The binder covers a mostly helical surface of its target, a ribosomal protein eL8/eL30/eS12/Gadd45 domain-containing protein from Sulfoacidibacillus. This surface offers two tryptophans, several aliphatic and small polar side chains, and a few charges. All structures and binding effects described here are predictions, obtained by scoring modelled interfaces rather than by measurement.

Target sequence: MNICSVWWKRVSKTTDLLGLLGLAARARALVSGDDVCLSHIRAATARYVLIAQDAGANGAKKIRDKCTFYGIPFATVLTRDVLGRAIGKEERTVVAITDEKFSKRIKEVVEQIVGGVDI

Starting minibinder, 90 residues: SLVDLKVDLLIDFARKMARRVGMDPSAEEEMVRILNRLREKLLSEPGLSDEEREAKLKEYMERLYPVFSELRKTGDAEEFRRRASEILNN

The two are predicted to dock like this:
């Protein structure tokens, strides 16, 4: 297996993630925006949280700290532009998956993306 | 549809990979040209749902991946153009 096939496998997983996010958004299985996501994190109705790679450091830290405090799994993936476009919106710093089945599927794919070798 | 976003991502990944492995800049641009042709093909075809366009994108990329990999190994831009065009036309 050469480095090119590893990279193409990772991009395939990333495009799968974009499709899952779009489906979740249409199913009303996620919310987006700092305040709305924080509300769901505190209420334990957020099941999995995605934070954009280019989020501002202070804002990202605040979300991560709340996720840790309330026991909500999270990951840092995609840019704000890509994350927003995947759910049919403008730039988004944070998305919270609120549906159990979607969160499990999205978490599995994200782990395959962030667990791989950096491109 | 997500086709535009996915192709933008594919182009970004192709450029990053090409630069990481030291691919000739002209070969990098050949890959980008083919990805833009695929975008236009999928977005201009009438009568397809968004889901059908995304499924076709995945099918085309699975067929194109080996051709991109071969371009990296050989640098043969003419063979790349010929094989990629055959895939896009069929």
């Amino acid at each position: 297996m050469n480095i090119c096939s590893v990279w193409w496998k990772r991009v395939s997983k990333t495009t799968d993630l974009l499709g899952l996010l779009g489906l979740a958004a249409r199913a009303r299985a996620l919310v987006s925006g700092d305040d709305v996501c924080l509300s769901h994190i505190r209420a334990a109705t957020a099941r999995y949280v995605l934070i954009a790679q280019d989020a501002g450091a202070n804002g990202a830290k605040k979300i991560r700290d709340k996720c840790t405090f309330y026991g909500i799994p999270f990951a840092t993936v995609l840019t704000r532009d890509v994350l927003g476009r995947a759910i049919g919106k403008e730039e988004r710093t944070v998305v919270a998956i609120t549906d159990e089945k979607f969160s499990k599927r999205i978490k599995e794919v994200v782990e395959q993306i962030v667990g791989g070798v950096d491109i | 549809s997500l086709v535009d976003l996915k192709v933008d991502l594919l182009i970004d990944f192709a450029r990053k990979m090409a630069r990481r492995v030291g691919m000739d800049p002209s070969a990098e641009e050949e890959m980008v040209r083919i990805l833009n042709r695929l975008r236009e093909k999928l977005l201009s075809e009438p009568g397809l749902s968004d889901e059908e366009r995304e499924a076709k994108l995945k099918e085309y990329m699975e067929r194109l991946y080996p051709v991109f990999s071969e371009l990296r190994k050989t640098g043969d831009a003419e063979e790349f153009r010929r094989r990629a065009s055959e895939i896009l036309n069929n």

The binder meets the target with helices 1 and 3. Each variant is compared with the baseline, the best design so far, and mutations always refer to the binder.

## Variant 1: M17F+R72E

M17 in helix 1 rests on target C4 and W7, and R72 in helix 3 also touches C4. With both mutated, predicted affinity decreases. F17 reaches target I3, W7 and I119, but E72 finds no steady partner and the binder shifts. The salt bridge from binder K58 to target D16 is lost, along with part of binder L5's packing, which may outweigh the new aromatic contacts.

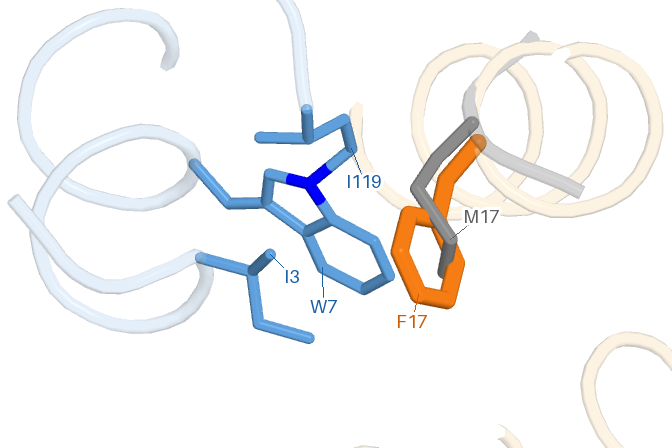
M17F near target I3, W7 and I119, with the old binder laid onto the new pose, the old side chain gray, the new one orange and target residues blue. Here and below, any dashes link polar atoms that lie close in one sampled model; the text goes by what most predictions agree on, which may be fewer bonds.

## Variant 2: F13E

The ring of F13, in helix 1, lies against target R10 and V11. Glutamate here is inferior by the score. It touches target W7 and V11 and forms a backbone hydrogen bond with W7, while binder L10, M17 and R20 each lose a contact. A charge may be poorly suited to these nonpolar neighbours.

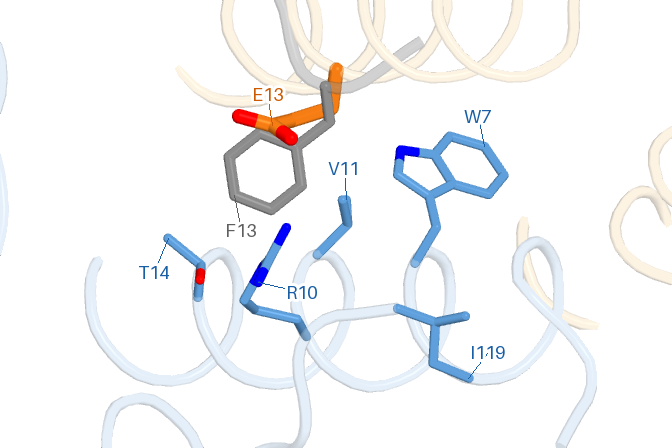
F13E with target W7, R10, V11, T14 and I119.

## Variant 3: L9V

L9 in helix 1 leans on target T14. Shortening it to valine is predicted to boost binding. V9 contacts target V82 instead, so the smaller branched side chain probably fits the aliphatic part of the surface better. L9V enters the baseline.

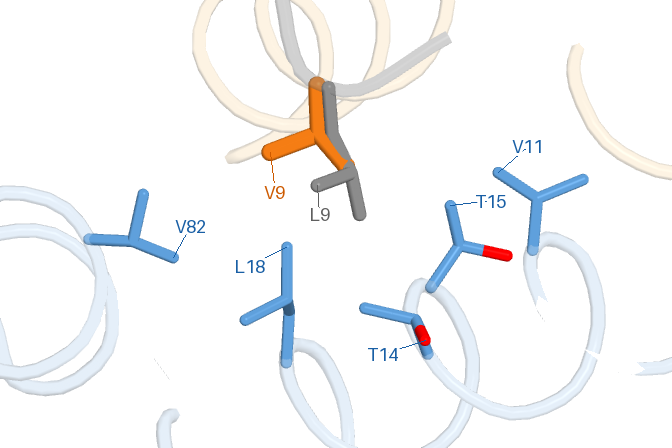
L9V with target V11, T14, T15, L18 and V82.

## Variant 4: F13L+S69H

In this baseline, F13 touches target W7 and V11, and S69 in helix 3 touches C4. The paired mutations leave predicted affinity essentially unchanged. L13 sits on target V11 and T14, and H69 retains the C4 contact. An aromatic ring at position 13 appears dispensable, but neither mutation is kept.

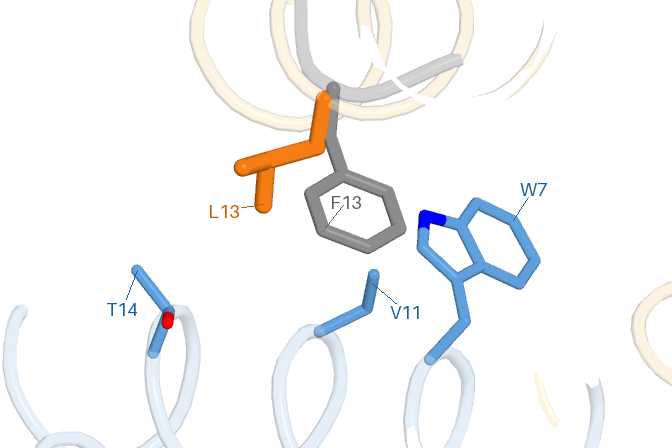
F13L with target W7, V11 and T14.

## Variant 5: M17L+K58H

M17 contacts target W7, while K58 in helix 3 forms a salt bridge with target D16. By the score, this variant is on a par with the baseline, which stays. L17 covers target I3 and W7, whereas H58 only grazes S12. Added contacts, including binder V9 with target L18, may offset the missing ion pair.

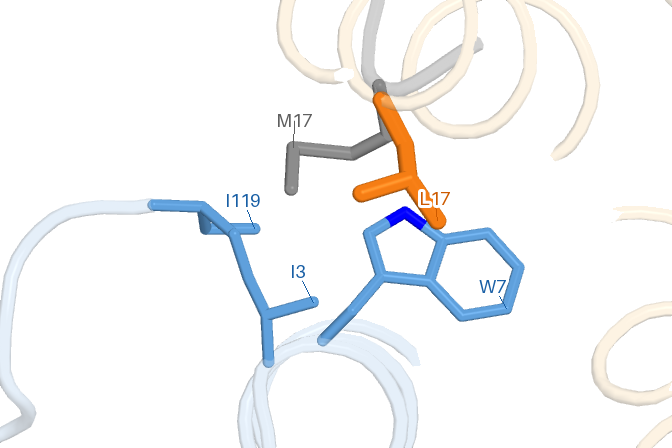
M17L with target I3, W7 and I119.

## Variant 6: Y65N

Y65 in helix 3 lies against target W8. Asparagine makes little difference to predicted binding and is not adopted. It still touches W8 and adds a hydrogen bond to it, which plausibly compensates for the lost ring.

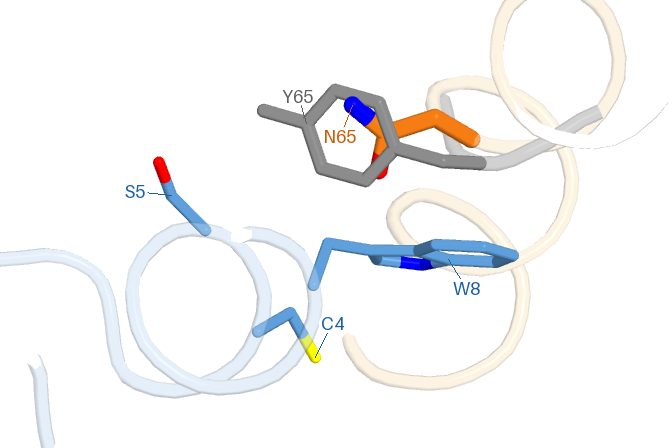
Y65N with target C4, S5 and W8.

## Variant 7: E62R

E62 in helix 3 has no lasting contact with the target. Reversing its charge leaves predicted affinity, and hence the baseline, as before. R62 finds no partner either, consistent with a position outside the working interface.

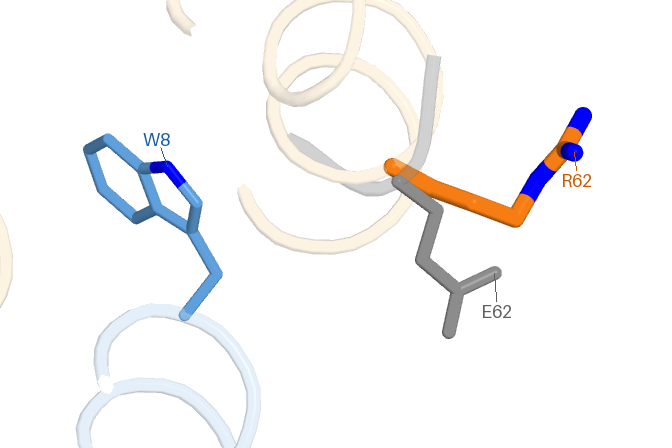
E62R with target W8.

## Variant 8: M61E+Y65F

M61 and Y65, a turn apart in helix 3, both rest on target W8. When they change together, predicted affinity increases. F65 stays on W8, while E61 packs against target T15 and hydrogen-bonds to it. Binder K58 gains hydrogen bonds to the side chain and backbone of target S12, and binder V9 reaches target L18.

The pair seems to match each side chain to its surroundings, with a nonpolar ring beside the indole and a carboxylate beside a hydroxyl. Their separate contributions are unknown, and both are carried forward.

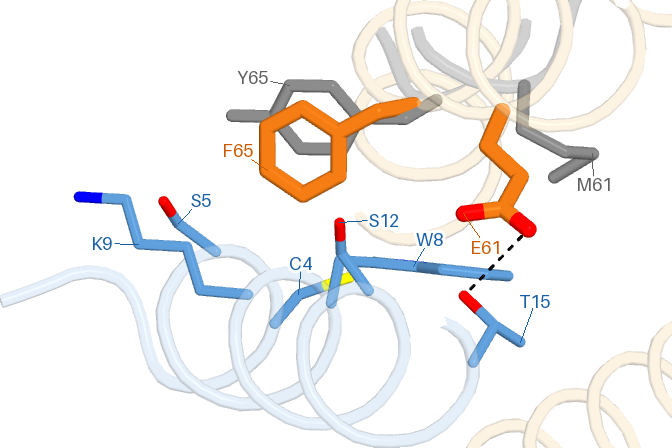
M61E+Y65F with target C4, S5, W8, K9, S12 and T15.

## Variant 9: R20H+K58G

R20 in helix 1 only brushes target I3, while K58 now hydrogen-bonds to target S12 and T15 and pairs with D16. This variant is far inferior by the score. H20 remains a marginal contact, and G58 makes no steady one. Losing the lysine's polar network is the likelier cause, and glycine may also weaken the helix.

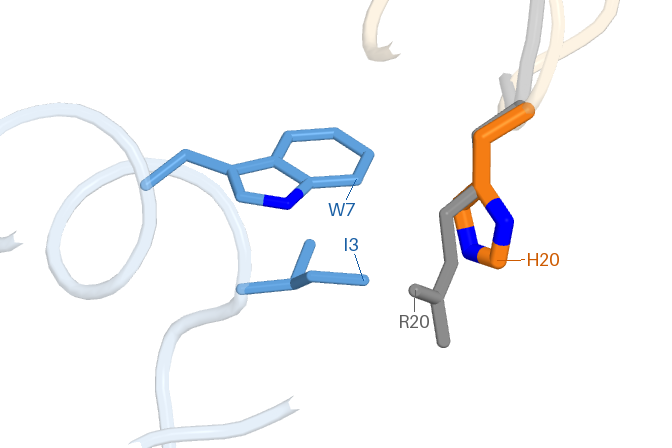
R20H with target I3 and W7.

## Variant 10: V9L+F68E

V9 sits against target L18 and V82, and F68 in helix 3 against W8. Predicted affinity decreases sharply with these mutations. L9 returns to target T14, and E68 leaves W8. Both probably contribute, since one reverses an earlier gain and the other puts a charge where a ring met the tryptophan.

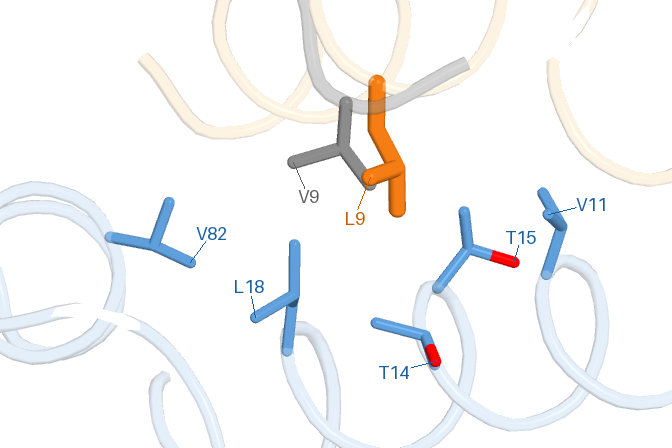
V9L with target V11, T14, T15, L18 and V82.

## Variant 11: L5K+K73E

L5 in helix 1 nestles among target L18, V82, R85 and A86, whereas K73 in helix 3 has no regular partner. The combination is predicted to diminish binding severely. The complex cannot be modelled with confidence, so no new contacts can be assigned. Suspicion falls on L5K, which would bring a positive charge into a largely hydrophobic site beside an arginine.

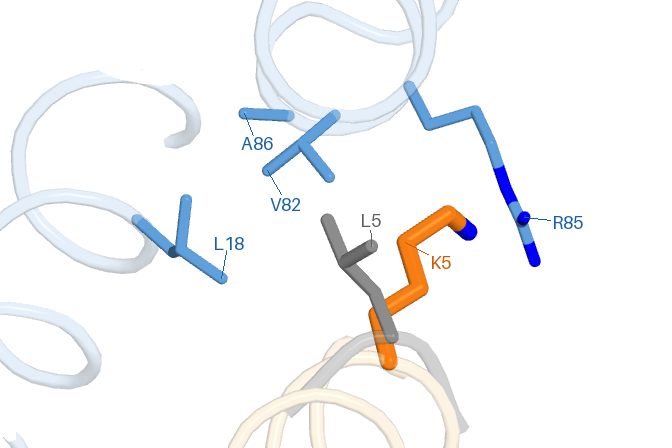
L5K with target L18, V82, R85 and A86.

## Variant 12: E61D+F65Y

E61 hydrogen-bonds to target T15, and F65 touches W8. Although both mutations are conservative, the variant is much inferior by the score. Y65 remains on W8, but D61 now bonds to W8 instead of T15, and binder K58 loses its hydrogen bonds to target S12 and T15. Aspartate may be too short to sustain the network, though the restored tyrosine hydroxyl could also matter.

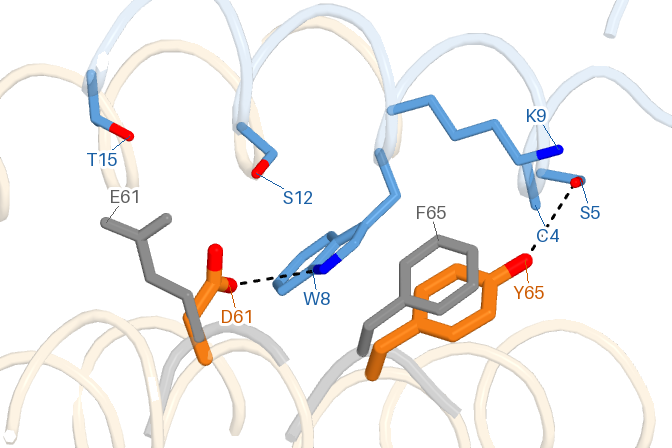
E61D+F65Y with target C4, S5, W8, K9, S12 and T15.

## Variant 13: L2A

At the start of helix 1, L2 skims target L18, G19, R85 and A86. Trimming it to alanine has no appreciable effect on predicted binding. A2 makes no steady contact, suggesting that those glancing touches add little. The baseline keeps leucine.

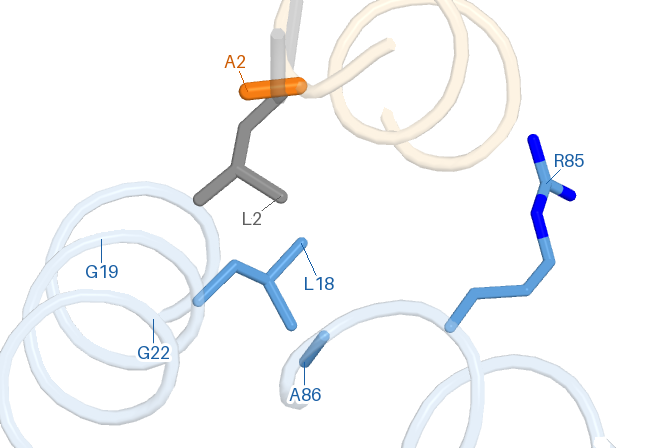
L2A with target L18, G19, G22, R85 and A86.

## Variant 14: L5I+K6R

L5 contacts target L18, V82, R85 and A86, and its neighbour K6 lies along T15 and L18. Here predicted affinity decreases steeply. I5 retains only L18 and R85. R6 leaves L18 and hydrogen-bonds to T15, while binder K58 and E61 lose their bonds to that threonine. Isoleucine's branching may fit poorly, and arginine may compete with helix 3 for T15.

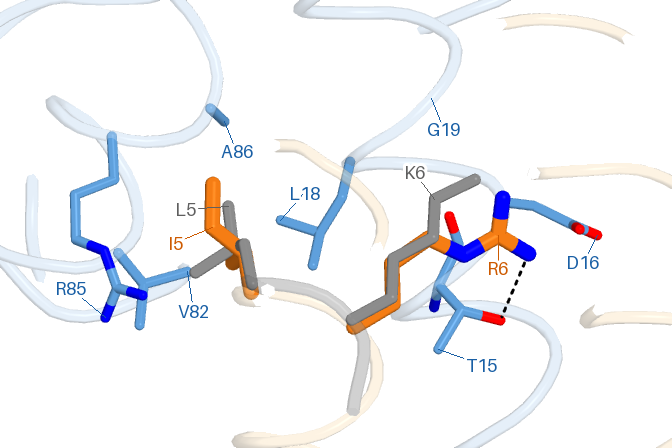
L5I+K6R with target T15, D16, L18, G19, V82, R85 and A86.

## Variant 15: K58H+E61P

K58 and E61 together engage target S12, T15 and D16. Replacing both is predicted to diminish binding greatly. H58 makes only faint contact with T15 and D16, P61 disengages, and binder R72 leaves target C4. K58H was tolerated in variant 5, but that was before this polar network formed. The network's loss and proline's tendency to distort a helix could both account for the result.

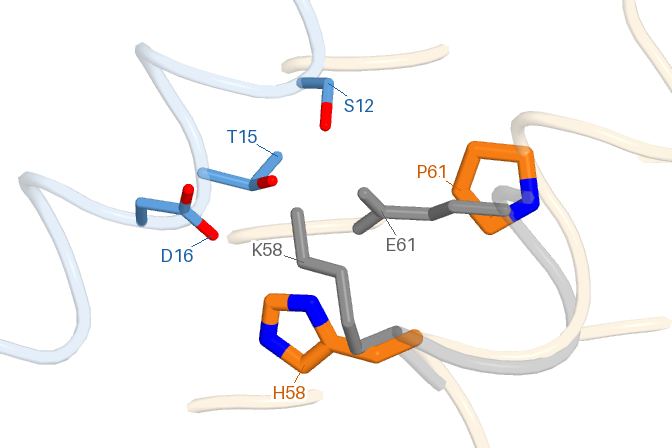
K58H+E61P with target S12, T15 and D16.

## Variant 16: K6N

K6 spans target T15 and L18. Asparagine, the only change here, is far inferior by the score. N6 keeps T15 but no longer reaches L18. Lysine probably serves through its long aliphatic stem, which a short amide cannot replace.

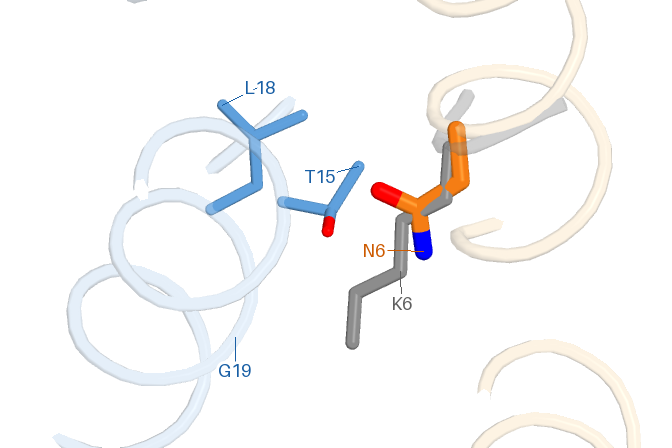
K6N with target T15, L18 and G19.

## Variant 17: L2N+K6R

L2 lightly touches the target around L18 and A86, and K6 rests on T15 and L18. The two mutations bring a large decrease in predicted affinity. N2 remains peripheral, while R6 touches L18 but loses T15. Since position 2 tolerated alanine, K6R is the likelier cause. None of the modelled replacements for K6 packs against both of its partners.

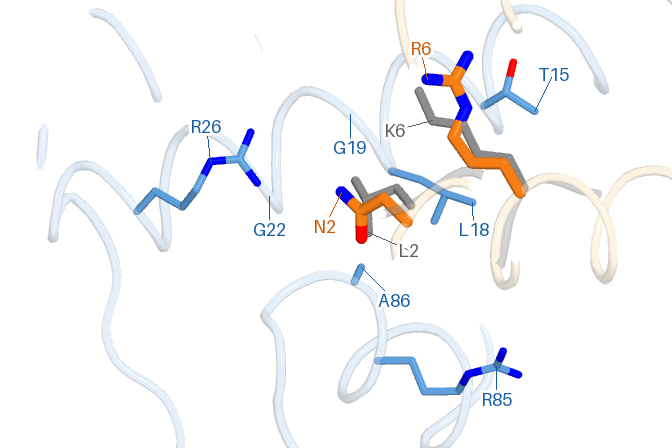
L2N+K6R with target T15, L18, G19, G22, R26, R85 and A86.

## Variant 18: F13N+A14V

F13 lies on target W7 and V11, and A14, next to it in helix 1, scarcely reaches W8. This pair is predicted to boost binding. N13 keeps V11 and forms a backbone hydrogen bond with W7, while V14 packs against W8. Valine may fill space that alanine left open. The unfavorable E13 made a similar backbone bond, so that bond alone is unlikely to explain the gain. Neither mutation is tested separately, and both join the baseline.

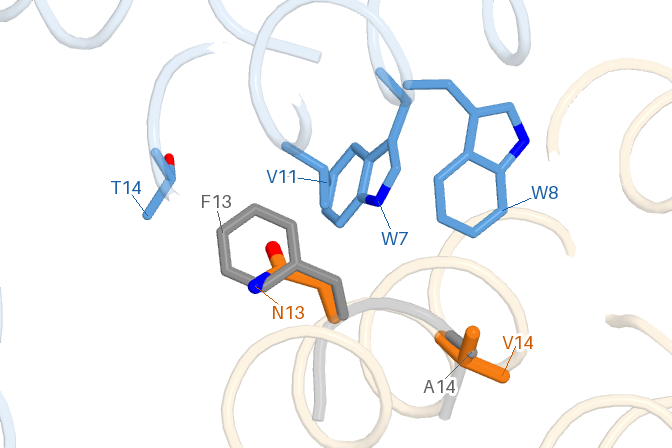
F13N+A14V with target W7, W8, V11 and T14.

## Variant 19: F68N

F68 is among the binder side chains surrounding target W8. With asparagine in its place, predicted affinity decreases substantially. N68 still touches W8, but binder V14 and M17 no longer do. The phenyl ring seems to support a whole hydrophobic cluster, so it is retained.

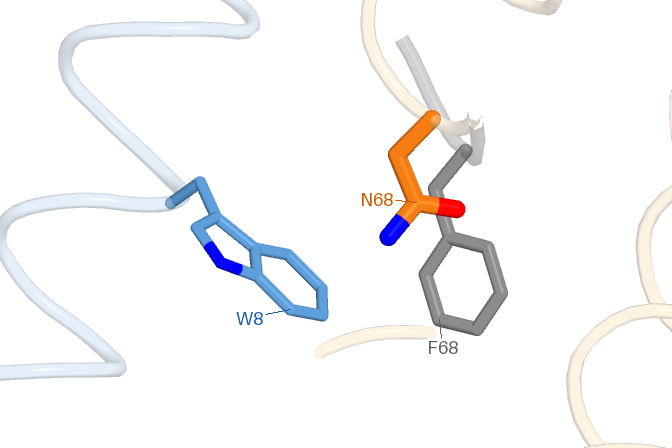
F68N with target W8.

## The resulting design

The best design is variant 18, carrying L9V+F13N+A14V+M61E+Y65F. It is far superior to the start by the score, and its interface is modelled with confidence.

Final sequence: SLVDLKVDVLIDNVRKMARRVGMDPSAEEEMVRILNRLREKLLSEPGLSDEEREAKLKEYEERLFPVFSELRKTGDAEEFRRRASEILNN

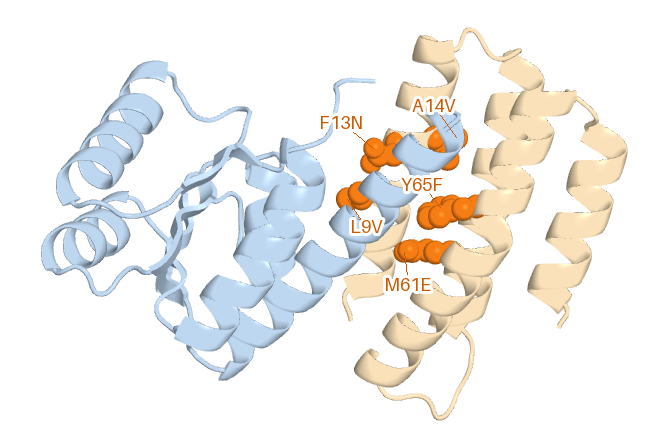
The final complex, with the target pale blue, the binder pale orange and side chains that differ from the start as orange spheres.

## What the target asks of a binder

At target L18, V82 and A86, the predictions favor aliphatic side chains of the proper shape: leucine at binder position 5 and valine at 9. Lysine at 6 bridges target T15 and L18, and binder D8 pairs with target R85 nearby.

Around target W8, they favor a nonpolar cluster of binder V14, M17, F65 and F68, with the clearest evidence for the ring at 68. At target S12, T15 and D16, they favor the long, charged side chains of binder K58 and E61. Binder positions 2 and 62 appear more permissive, and 13 can do without a ring.

The predictions argue against glutamate at binder position 13, polar replacements at 68 and a short amide at 6. Evidence from paired mutations also discourages lysine or isoleucine at 5, arginine at 6, and shortened or helix-breaking residues at 58 and 61 once their network is in place.